Q: The site features a tryptophan in a loop just past a helix, and the target is a Knr4/Smi1-like domain-containing protein from Prevotella.

The target sequence: MKTDLIERINSYLNKYQSFNPQPANDKDIKQAEVMLNVVFDSDYKQFIKTFGACYVGVDIYGIRSSNDLKEETVVDLTKLYKEAGWAIADDCYIISLDSSGNPIMMNKSGEVVLFDHDNGDSVILANSFEELIEDNLPD

The starting antibody Fv, with its heavy chain (HC) and light chain (LC) each numbered sequentially: VH: QVQLVQSGAEVKKPGASVKVSCKAFGYTFTRAVVHWVRQAPGQGLEWVGWILPKYDIIKYAQKFQGRVTMTRDTSISTAYMELSRLRSDDTAVYYCARLVLKDGSHPFDVWGQGTMVTVSS VL: DIQMTQSPSSVSASVGDRVTIACRASQDISNNLNWYQQRPGKAPQLLIYAASSLQSGVPSRFSGSGSGTDFTLTINSLQPEDFATYYCQQATNLTVTFGGGTKLEIK

Here is the predicted structure of the unmutated complex.
């Protein structure tokens, strides 16, 4: 991700931060990739290694490093929705939910995709993780 | 030990509503989708819809859109299906069933015992 | 919606016979096809999942085959307790469809 976007995210989180994020480490990221049989996007990995799970105009789900937490992880969400019958491609993983509970996912091409369960169809929300953050970050 | 237990039989007049309950035992209710399926006397199985209890996500079969409401109470591990503006052809046994992932398929591995709903004048 | 066509609608057979029931999907559903047995007055019970995998506790005389659009349930050496109605089911794209059912009557 671009340095100026990282600085904007830091400025936002410092100004409006109401939680204590736990950044992911490389070992836990690799374990999650193995559990899901996916390769995480490089910008998404940088985000969760720097900021952890947080709200930046959109909820971004991450990975808990070692402690039991109440919040959902990428692994928990992706597994739940696949088990529940969503037609989610094997190389996709869920990084967020919309207000109706529809999964917002990343594919192996680095695109951000919304799956609308009413239509059973997907819509590209952003061409990259960085674009998703730029489009949703307040200010 | 996994079990779905449904509410008892109901007799209704045309135009009324019915609410059937389905209580889950022996598994984490919030993590599995509950489907509703009905069967008119002497007829086949007809899918009504599903609910994912954890996030209150719902889909209805198009035939029932506008007449069915699916809800849950996670504190008592119970799913509900309410069907309004009942007609005589809504007379059926209504089943709840748990959907699971097994080898890339999504079968119903556990079914409730069924709830007979009779609609007569 | 995906249509499921099941045949025959009924069959009469004797104890010890081999019975074959067909199910056809209107679209490719890969192996996402499940079979259920429903005895009179009872809820359906899962027999076979993923087209060919036998559910725990189901006798080995039941088998399933097929992929894509054409699927088959086979009962070898029919027993008296196999008198029931059989349904196929698919759940592609969070939409569920059942076949029309096959009623198996024992002569």
């Amino acid at each position: 991700m671009k340095t100026d976007l990282i600085e904007r995210i830091n400025s936002y989180l410092n100004k409006y931060q109401s939680f204590n994020p736990q950044p992911a480490n490389d070992k836990d990221i690799k374990q999650a990739e193995v559990m899901l049989n996916v390769v995480f996007d490089s910008d998404y990995k940088q985000f969760i290694k720097t900021f952890g799970a947080c709200y930046v105009g959109v909820d971004i789900y991450g990975i808990r490093s070692s402690n039991d937490l109440k919040e959902e992880t990428v692994v928990d969400l992706t597994k739940l929705y696949k088990e529940a019958g969503w037609a989610i491609a094997d190389d996709c993983y869920i990084i967020s939910l919309d207000s109706s509970g529809n999964p917002i996912m990343m594919n192996k091409s680095g695109e951000v995709v919304l799956f609308d369960h009413d239509n059973g169809d997907s819509v590209i929300l952003a061409n990259s993780f960085e674009e998703l953050i730029e489009d949703n970050l307040p200010d | 030990q996994v079990q779905l237990v449904q509410s008892g039989a109901e007799v209704k007049k045309p135009g009324a509503s019915v609410k059937v309950s389905c209580k889950a035992f022996g598994y984490t209710f919030t993590r599995a989708v509950v489907h509703w399926v009905r069967q008119a006397p002497g007829q086949g199985l007809e899918w009504v819809g599903w609910i994912l209890p954890k996030y209150d996500i719902i889909k209805y079969a198009q035939k029932f859109q506008g007449r069915v409401t699916m809800t849950r109470d996670t504190s008592i591990s119970t799913a509900y299906m309410e069907l309004s503006r009942l007609r005589s052809d809504d007379t059926a046994v209504y089943y709840c069933a748990r959907l699971v992932l097994k080898d890339g398929s999504h079968p119903f591995d556990v079914w409730g015992q069924g709830t007979m709903v009779t609609v007569s004048s | 919606d995906i249509q499921m066509t099941q045949s025959p609608s009924s069959v009469s057979a004797s104890v010890g016979d081999r019975v074959t029931i067909a199910c056809r999907a209107s679209q490719d559903i890969s192996n996402n096809l499940n079979w259920y047995q429903q005895r009179p007055g009872k809820a359906p019970q899962l027999l076979i999942y993923a087209a060919s995998s036998l559910q725990s506790g189901v006798p080995s005389r039941f088998s399933g085959s097929g992929s894509g659009t054409d699927f088959t349930l086979t009962i070898n050496s029919l027993q008296p307790e196999d008198f029931a109605t059989y349904y196929c089911q698919q759940a592609t794209n969070l939409t569920v469809t059942f076949g029309g059912g096959t009623k198996l009557e024992i002569k």

How do they meet?

A: The structures and all shifts in binding come from computation, not experiment. Target Trp86 lies against HC Trp50, Leu52 and Ile57 in CDR-H2 and LC Leu94 in CDR-L3. Other HC residues cover the helix, from Leu77 to Ala84.

Q: In CDR-H2, HC Tyr55 rests on target Leu77, Leu80 and Tyr81. What does Tyr55His do?

A: It comes out level in the prediction, so the parent, the best design so far, stays. Histidine touches target Glu72, Leu77 and Leu97, while HC Ile57 loses target His117. Gains and losses may cancel.

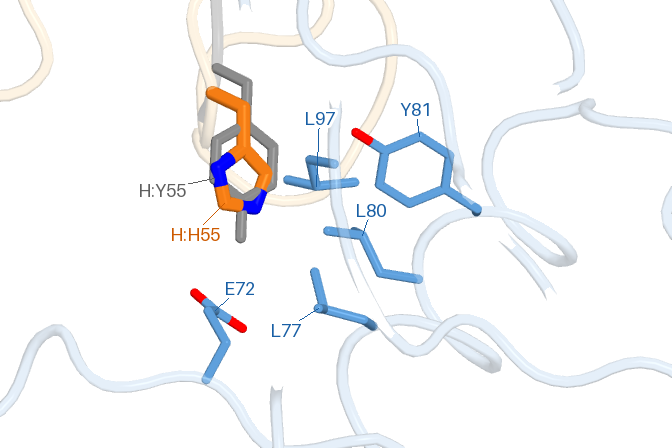
HC Tyr55His, with the old side chain gray, the new one orange, and target residues including Glu72, Leu77 and Leu97 blue. Throughout, dashed lines are the polar contacts of just the one model drawn; the text goes by what most predictions agree on, which may be fewer bonds.

Q: HC Lys59 hydrogen-bonds to the backbone of target His117, and LC Leu94 covers target Gly85 and Trp86. What about HC Lys59His + LC Leu94Trp?

A: This mutant is expected to be a far weaker binder. It has no reliable placement. Histidine may miss the hydrogen bond, or tryptophan may crowd the loop.

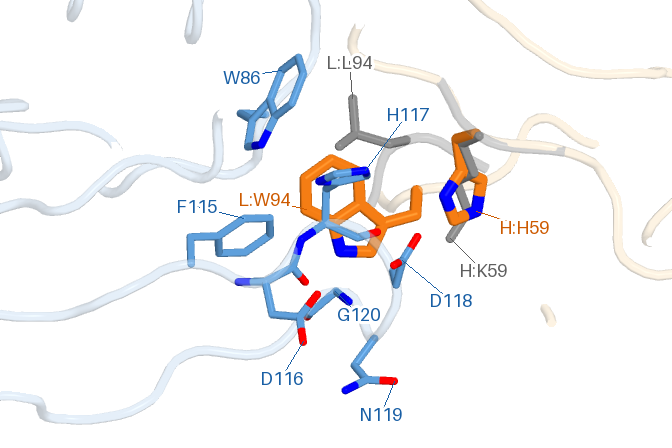
HC Lys59His + LC Leu94Trp, overlaid on the parent's pose near target Trp86 and His117.

Q: And HC Trp50Met + LC Asn93Leu? The tryptophan contacts target Trp86 and His117; the CDR-L3 asparagine grazes target Ala87 and Gly120.

A: The pair is predicted to impair binding severely, and its contacts are uncertain. Losing the broad aromatic face is a plausible cause, though neither replacement is isolated.

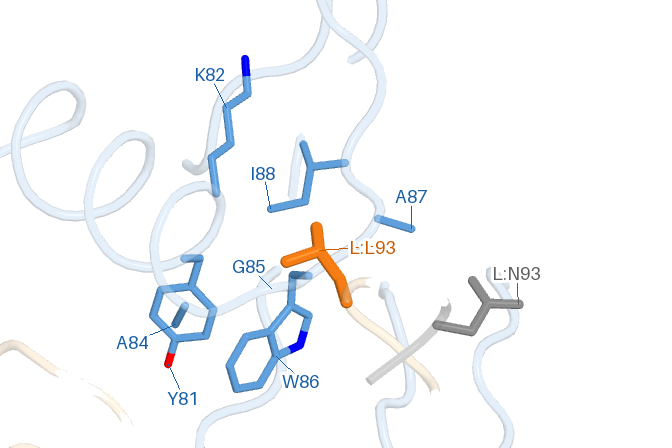
LC Asn93Leu, overlaid on the parent's pose near target Gly85, Trp86 and Ala87.

Q: HC Leu52 leans on target Trp86, and HC Lys54 just brushes target Glu72 and Leu80. How does Leu52Gly + Lys54Arg fare?

A: It falls far behind in the prediction, with no trustworthy binding geometry. Glycine may leave a gap beside Trp86 and loosen CDR-H2, but arginine could contribute too.

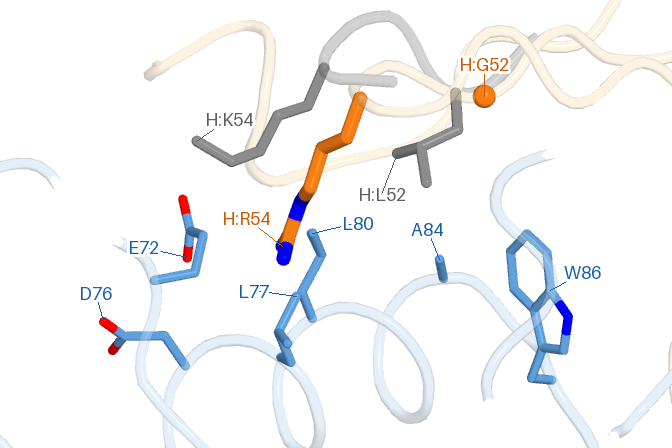
HC Leu52Gly + Lys54Arg, overlaid on the parent's pose near target Glu72, Leu80 and Trp86.

Q: HC Ile57 touches target Tyr81, Trp86, Gly101 and His117. What happens with Ile57Val?

A: It is expected to help, and becomes the parent. Valine keeps Trp86 and Gly101, and HC Leu52 now reaches target Tyr81. One carbon fewer may let the loop settle more snugly.

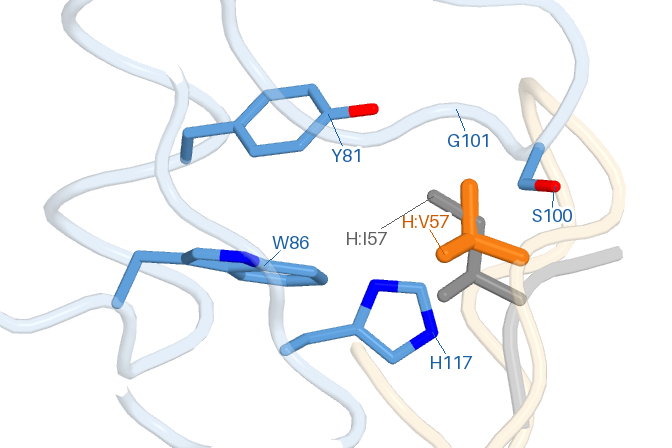
HC Ile57Val beside target Tyr81, Trp86, Gly101 and His117.

Q: In this parent, HC Tyr55 hydrogen-bonds to target Glu72 and lies against it, Leu77, Leu80, Tyr81 and Leu97. What about Tyr55Trp?

A: Predicted binding hardly changes, and tyrosine stays. Tryptophan adds target Lys70 but gives up Leu80 and the hydrogen bond, apparently an even trade.

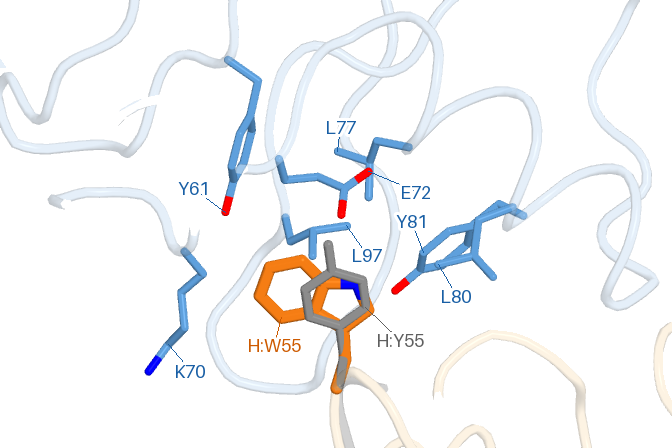
HC Tyr55Trp among target Lys70, Glu72, Leu77, Tyr81 and Leu97.

Q: What does LC Leu94Asp do, where leucine covers target Gly85 and Trp86?

A: It is expected to hurt badly. The complex is too uncertain to read, but burying a charge against the tryptophan in place of a hydrophobic group is probably costly.

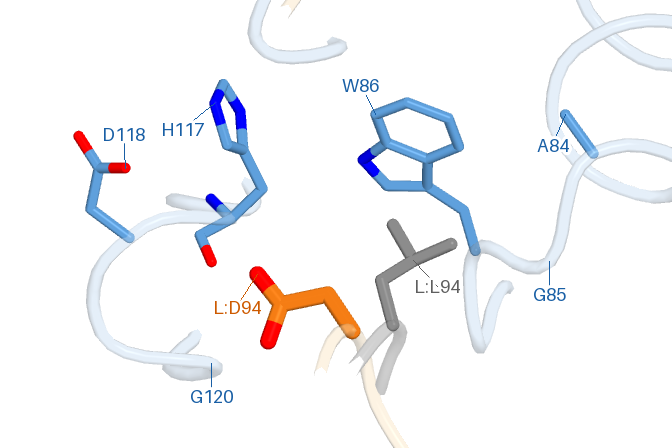
LC Leu94Asp, overlaid on the parent's pose near target Gly85, Trp86 and Asp118.

Q: HC Val57 sits on target Trp86 and Gly101. And Val57Thr?

A: The prediction puts it far behind, without a dependable pose. Threonine has nearly valine's shape, so the likely trouble is a hydroxyl in a spot that suits a methyl.

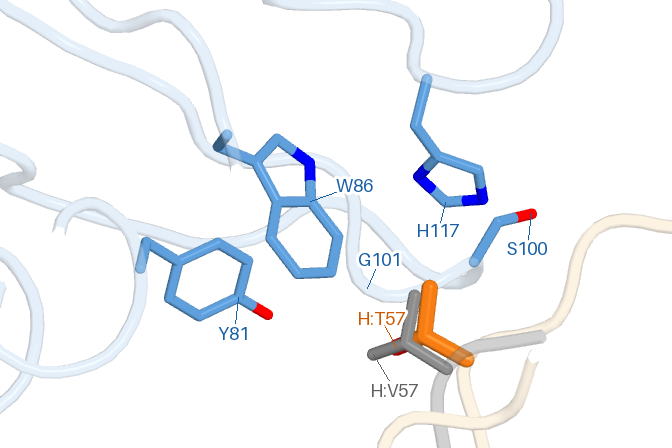
HC Val57Thr beside target Trp86 and Gly101.

Q: In CDR-H1, HC Arg31 forms a salt bridge with target Glu72 and touches Leu80. LC Leu94 still meets target Gly85 and Trp86. What about HC Arg31Met + LC Leu94Phe?

A: A much weaker binder is expected, and how it would sit is unclear. Methionine cannot form the salt bridge, and phenylalanine may be too bulky; either could be responsible.

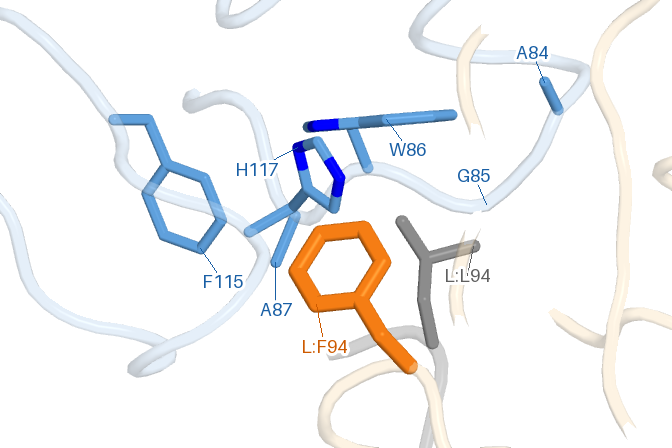
LC Leu94Phe near target Gly85, Trp86 and His117.

Q: HC Val57 contacts target Trp86 and Gly101, while the backbone of HC Ile58 hydrogen-bonds to target His117. How does Val57Asn + Ile58Tyr compare?

A: It is predicted to impair binding greatly, and no convincing arrangement emerges. Asparagine may share threonine's polarity problem, although tyrosine's part is unknown.

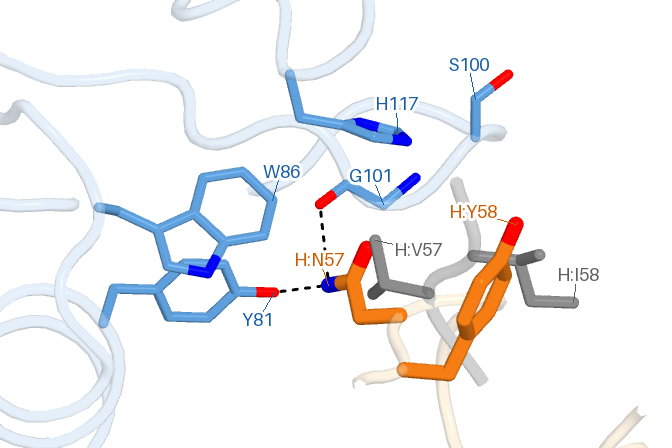
HC Val57Asn + Ile58Tyr near target Trp86, Gly101 and His117.

Q: HC Val33, in CDR-H1, touches target Ala84. HC Tyr55 bonds to target Glu72 and covers the patch around Leu77. What does Val33Thr + Tyr55Phe give?

A: It comes out ahead in the prediction, and both replacements carry forward. Threonine keeps Ala84, and phenylalanine keeps all the ring's packing partners without the hydrogen bond. The hydroxyl seems dispensable, but these contacts don't explain the gain.

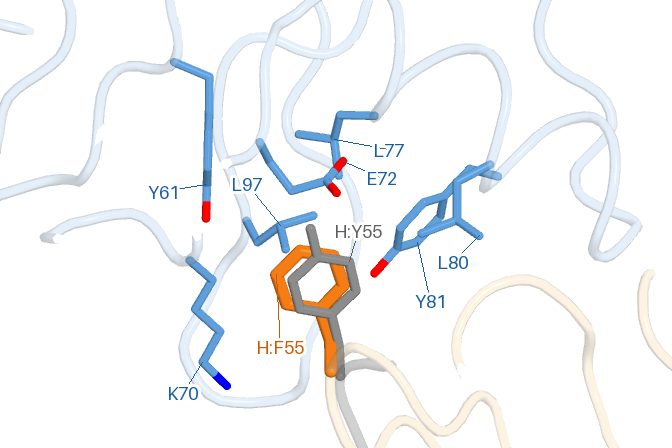
HC Tyr55Phe among target Glu72, Leu77, Leu80, Tyr81 and Leu97.

Q: With HC Phe55 on that patch and HC Ile58 bonded to target His117, what about Phe55His + Ile58Glu?

A: That is expected to hurt. Glutamate keeps the backbone bond. Histidine hydrogen-bonds to target Glu72 but leaves Leu80, and HC Lys54 loses a salt bridge to Glu72. Since histidine earlier matches tyrosine, the cost may lie in the glutamate or in giving up phenylalanine.

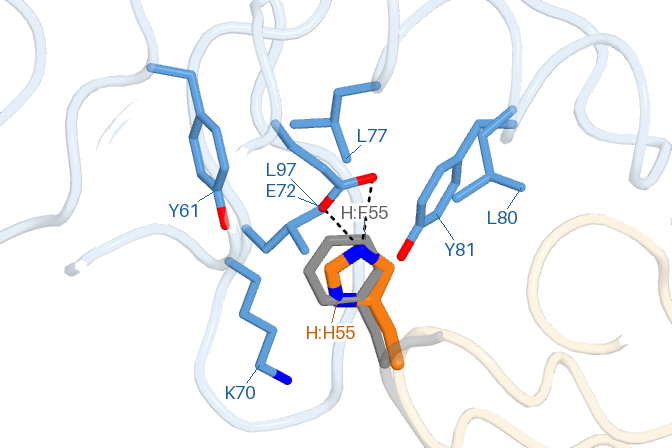
HC Phe55His among target Glu72, Leu77, Leu80 and Tyr81.

Q: HC Thr30, in CDR-H1, only skims target Leu80. And Thr30Val?

A: The prediction is essentially a tie, so the parent stays. Valine also just grazes Leu80, probably too lightly to matter.

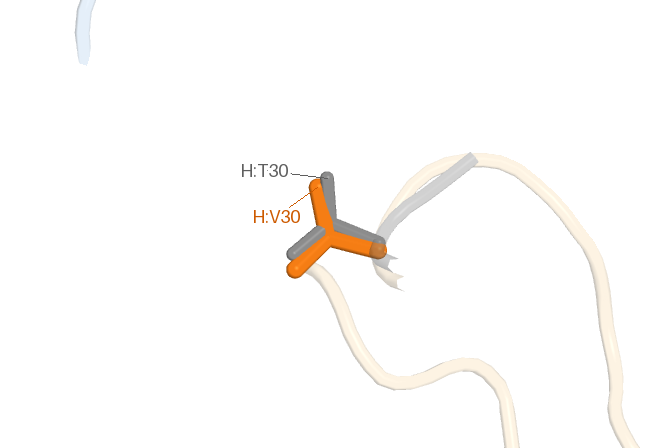
HC Thr30Val, with no target residue near enough to draw.

Q: HC Thr33 touches target Ala84, and LC Ala91, in CDR-L3, has no consistent target contact. What about HC Thr33Met + LC Ala91Leu?

A: This mutant is predicted to improve binding and becomes the parent. Methionine reaches target Trp86 as well as Ala84, and leucine brushes target Gly85. HC Lys59 gains packing against target His117, while HC Lys54 loses its packing against target Glu72 and HC His106 its bond to the target Lys82 backbone. Fuller enclosure of Trp86 may be the reason, though the credit cannot be divided.

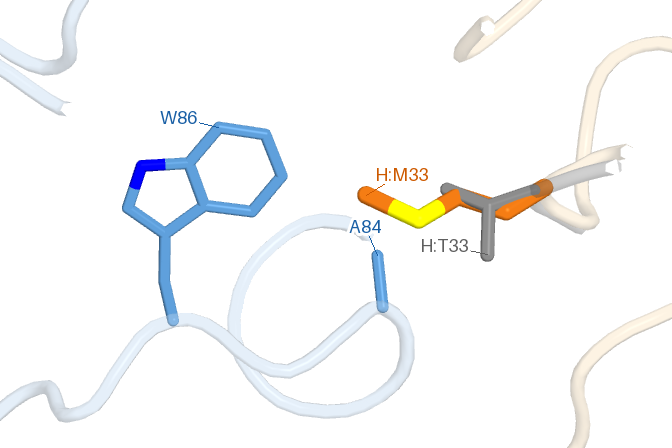
HC Thr33Met beside target Ala84 and Trp86.

Q: Back at HC Thr30, with its faint touch on target Leu80, what does Thr30Pro do?

A: It is expected neither to help nor to hurt, and is not kept. Proline makes no lasting target contact, which fits a peripheral position.

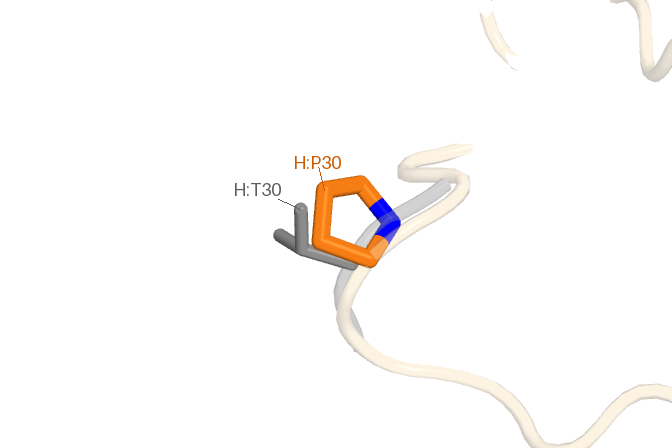
HC Thr30Pro, with no target residue within drawing range.

Q: HC Trp50 lies against target Trp86 and His117. HC Lys54 bonds to the target Lys70 backbone, pairs with Glu72 and touches Leu80. How does Trp50Tyr + Lys54Arg fare?

A: It comes out behind in the prediction. Arginine keeps lysine's contacts, but tyrosine loses target His117, which HC Val57 picks up, and HC Phe55 loses target Lys70. The smaller ring is the likelier cause, though it is not isolated.

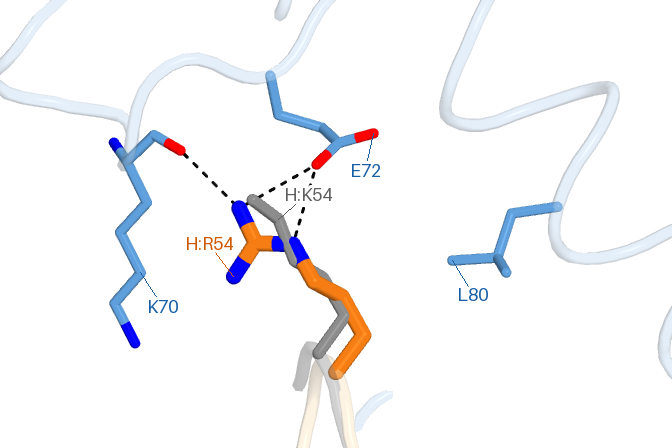
HC Lys54Arg beside target Lys70, Glu72 and Leu80.

Q: HC Arg31 now pairs with target Glu72, bonds to the Asp76 backbone and rests on Leu80. What about Arg31Ile?

A: It is expected to be a weaker binder. Isoleucine keeps only Leu80, and HC Lys54 and Phe55 both lose target Lys70. Arginine's charged tip probably anchors this edge of the interface.

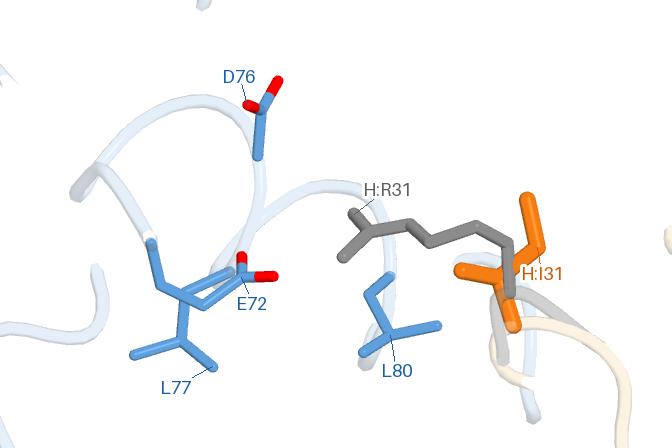
HC Arg31Ile near target Glu72, Asp76 and Leu80.

Q: Which design ranks highest overall?

A: The one carrying HC Val33Met + Tyr55Phe + Ile57Val and LC Ala91Leu. It comes out far ahead of the start in the prediction, with a confidently modelled interface.

Its sequence: VH: QVQLVQSGAEVKKPGASVKVSCKAFGYTFTRAMVHWVRQAPGQGLEWVGWILPKFDVIKYAQKFQGRVTMTRDTSISTAYMELSRLRSDDTAVYYCARLVLKDGSHPFDVWGQGTMVTVSS VL: DIQMTQSPSSVSASVGDRVTIACRASQDISNNLNWYQQRPGKAPQLLIYAASSLQSGVPSRFSGSGSGTDFTLTINSLQPEDFATYYCQQLTNLTVTFGGGTKLEIK

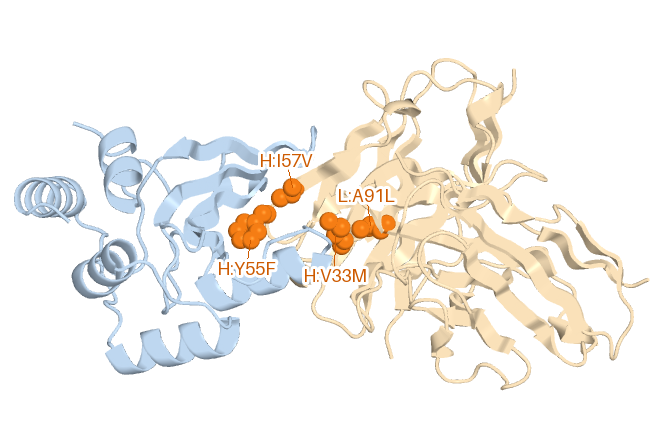
The whole final complex, with the target pale blue, the binder pale orange, and side chains that differ from the start as orange spheres.

Q: What does this target want from a binder?

A: The predictions favor a closely fitted hydrophobic collar around target Trp86: HC Trp50, Leu52 and Val57, LC Leu94, and HC Met33, which is assessed only together with LC Leu91. An aromatic ring at HC 55 covers target Leu77, Leu80 and Leu97, with latitude in its size. Around this core, positive HC Arg31 and Lys54 pair with target Glu72, HC Ile58 and Lys59 hydrogen-bond to target His117, and HC Leu101 and His106 meet target Glu83. HC 30 tolerates change.

They disfavor polar side chains at HC 57, a negative charge at LC 94, and losing HC Arg31. Large rings at LC 94 and smaller residues at HC 50 or 52 also look unfavorable, though that evidence comes only from paired replacements.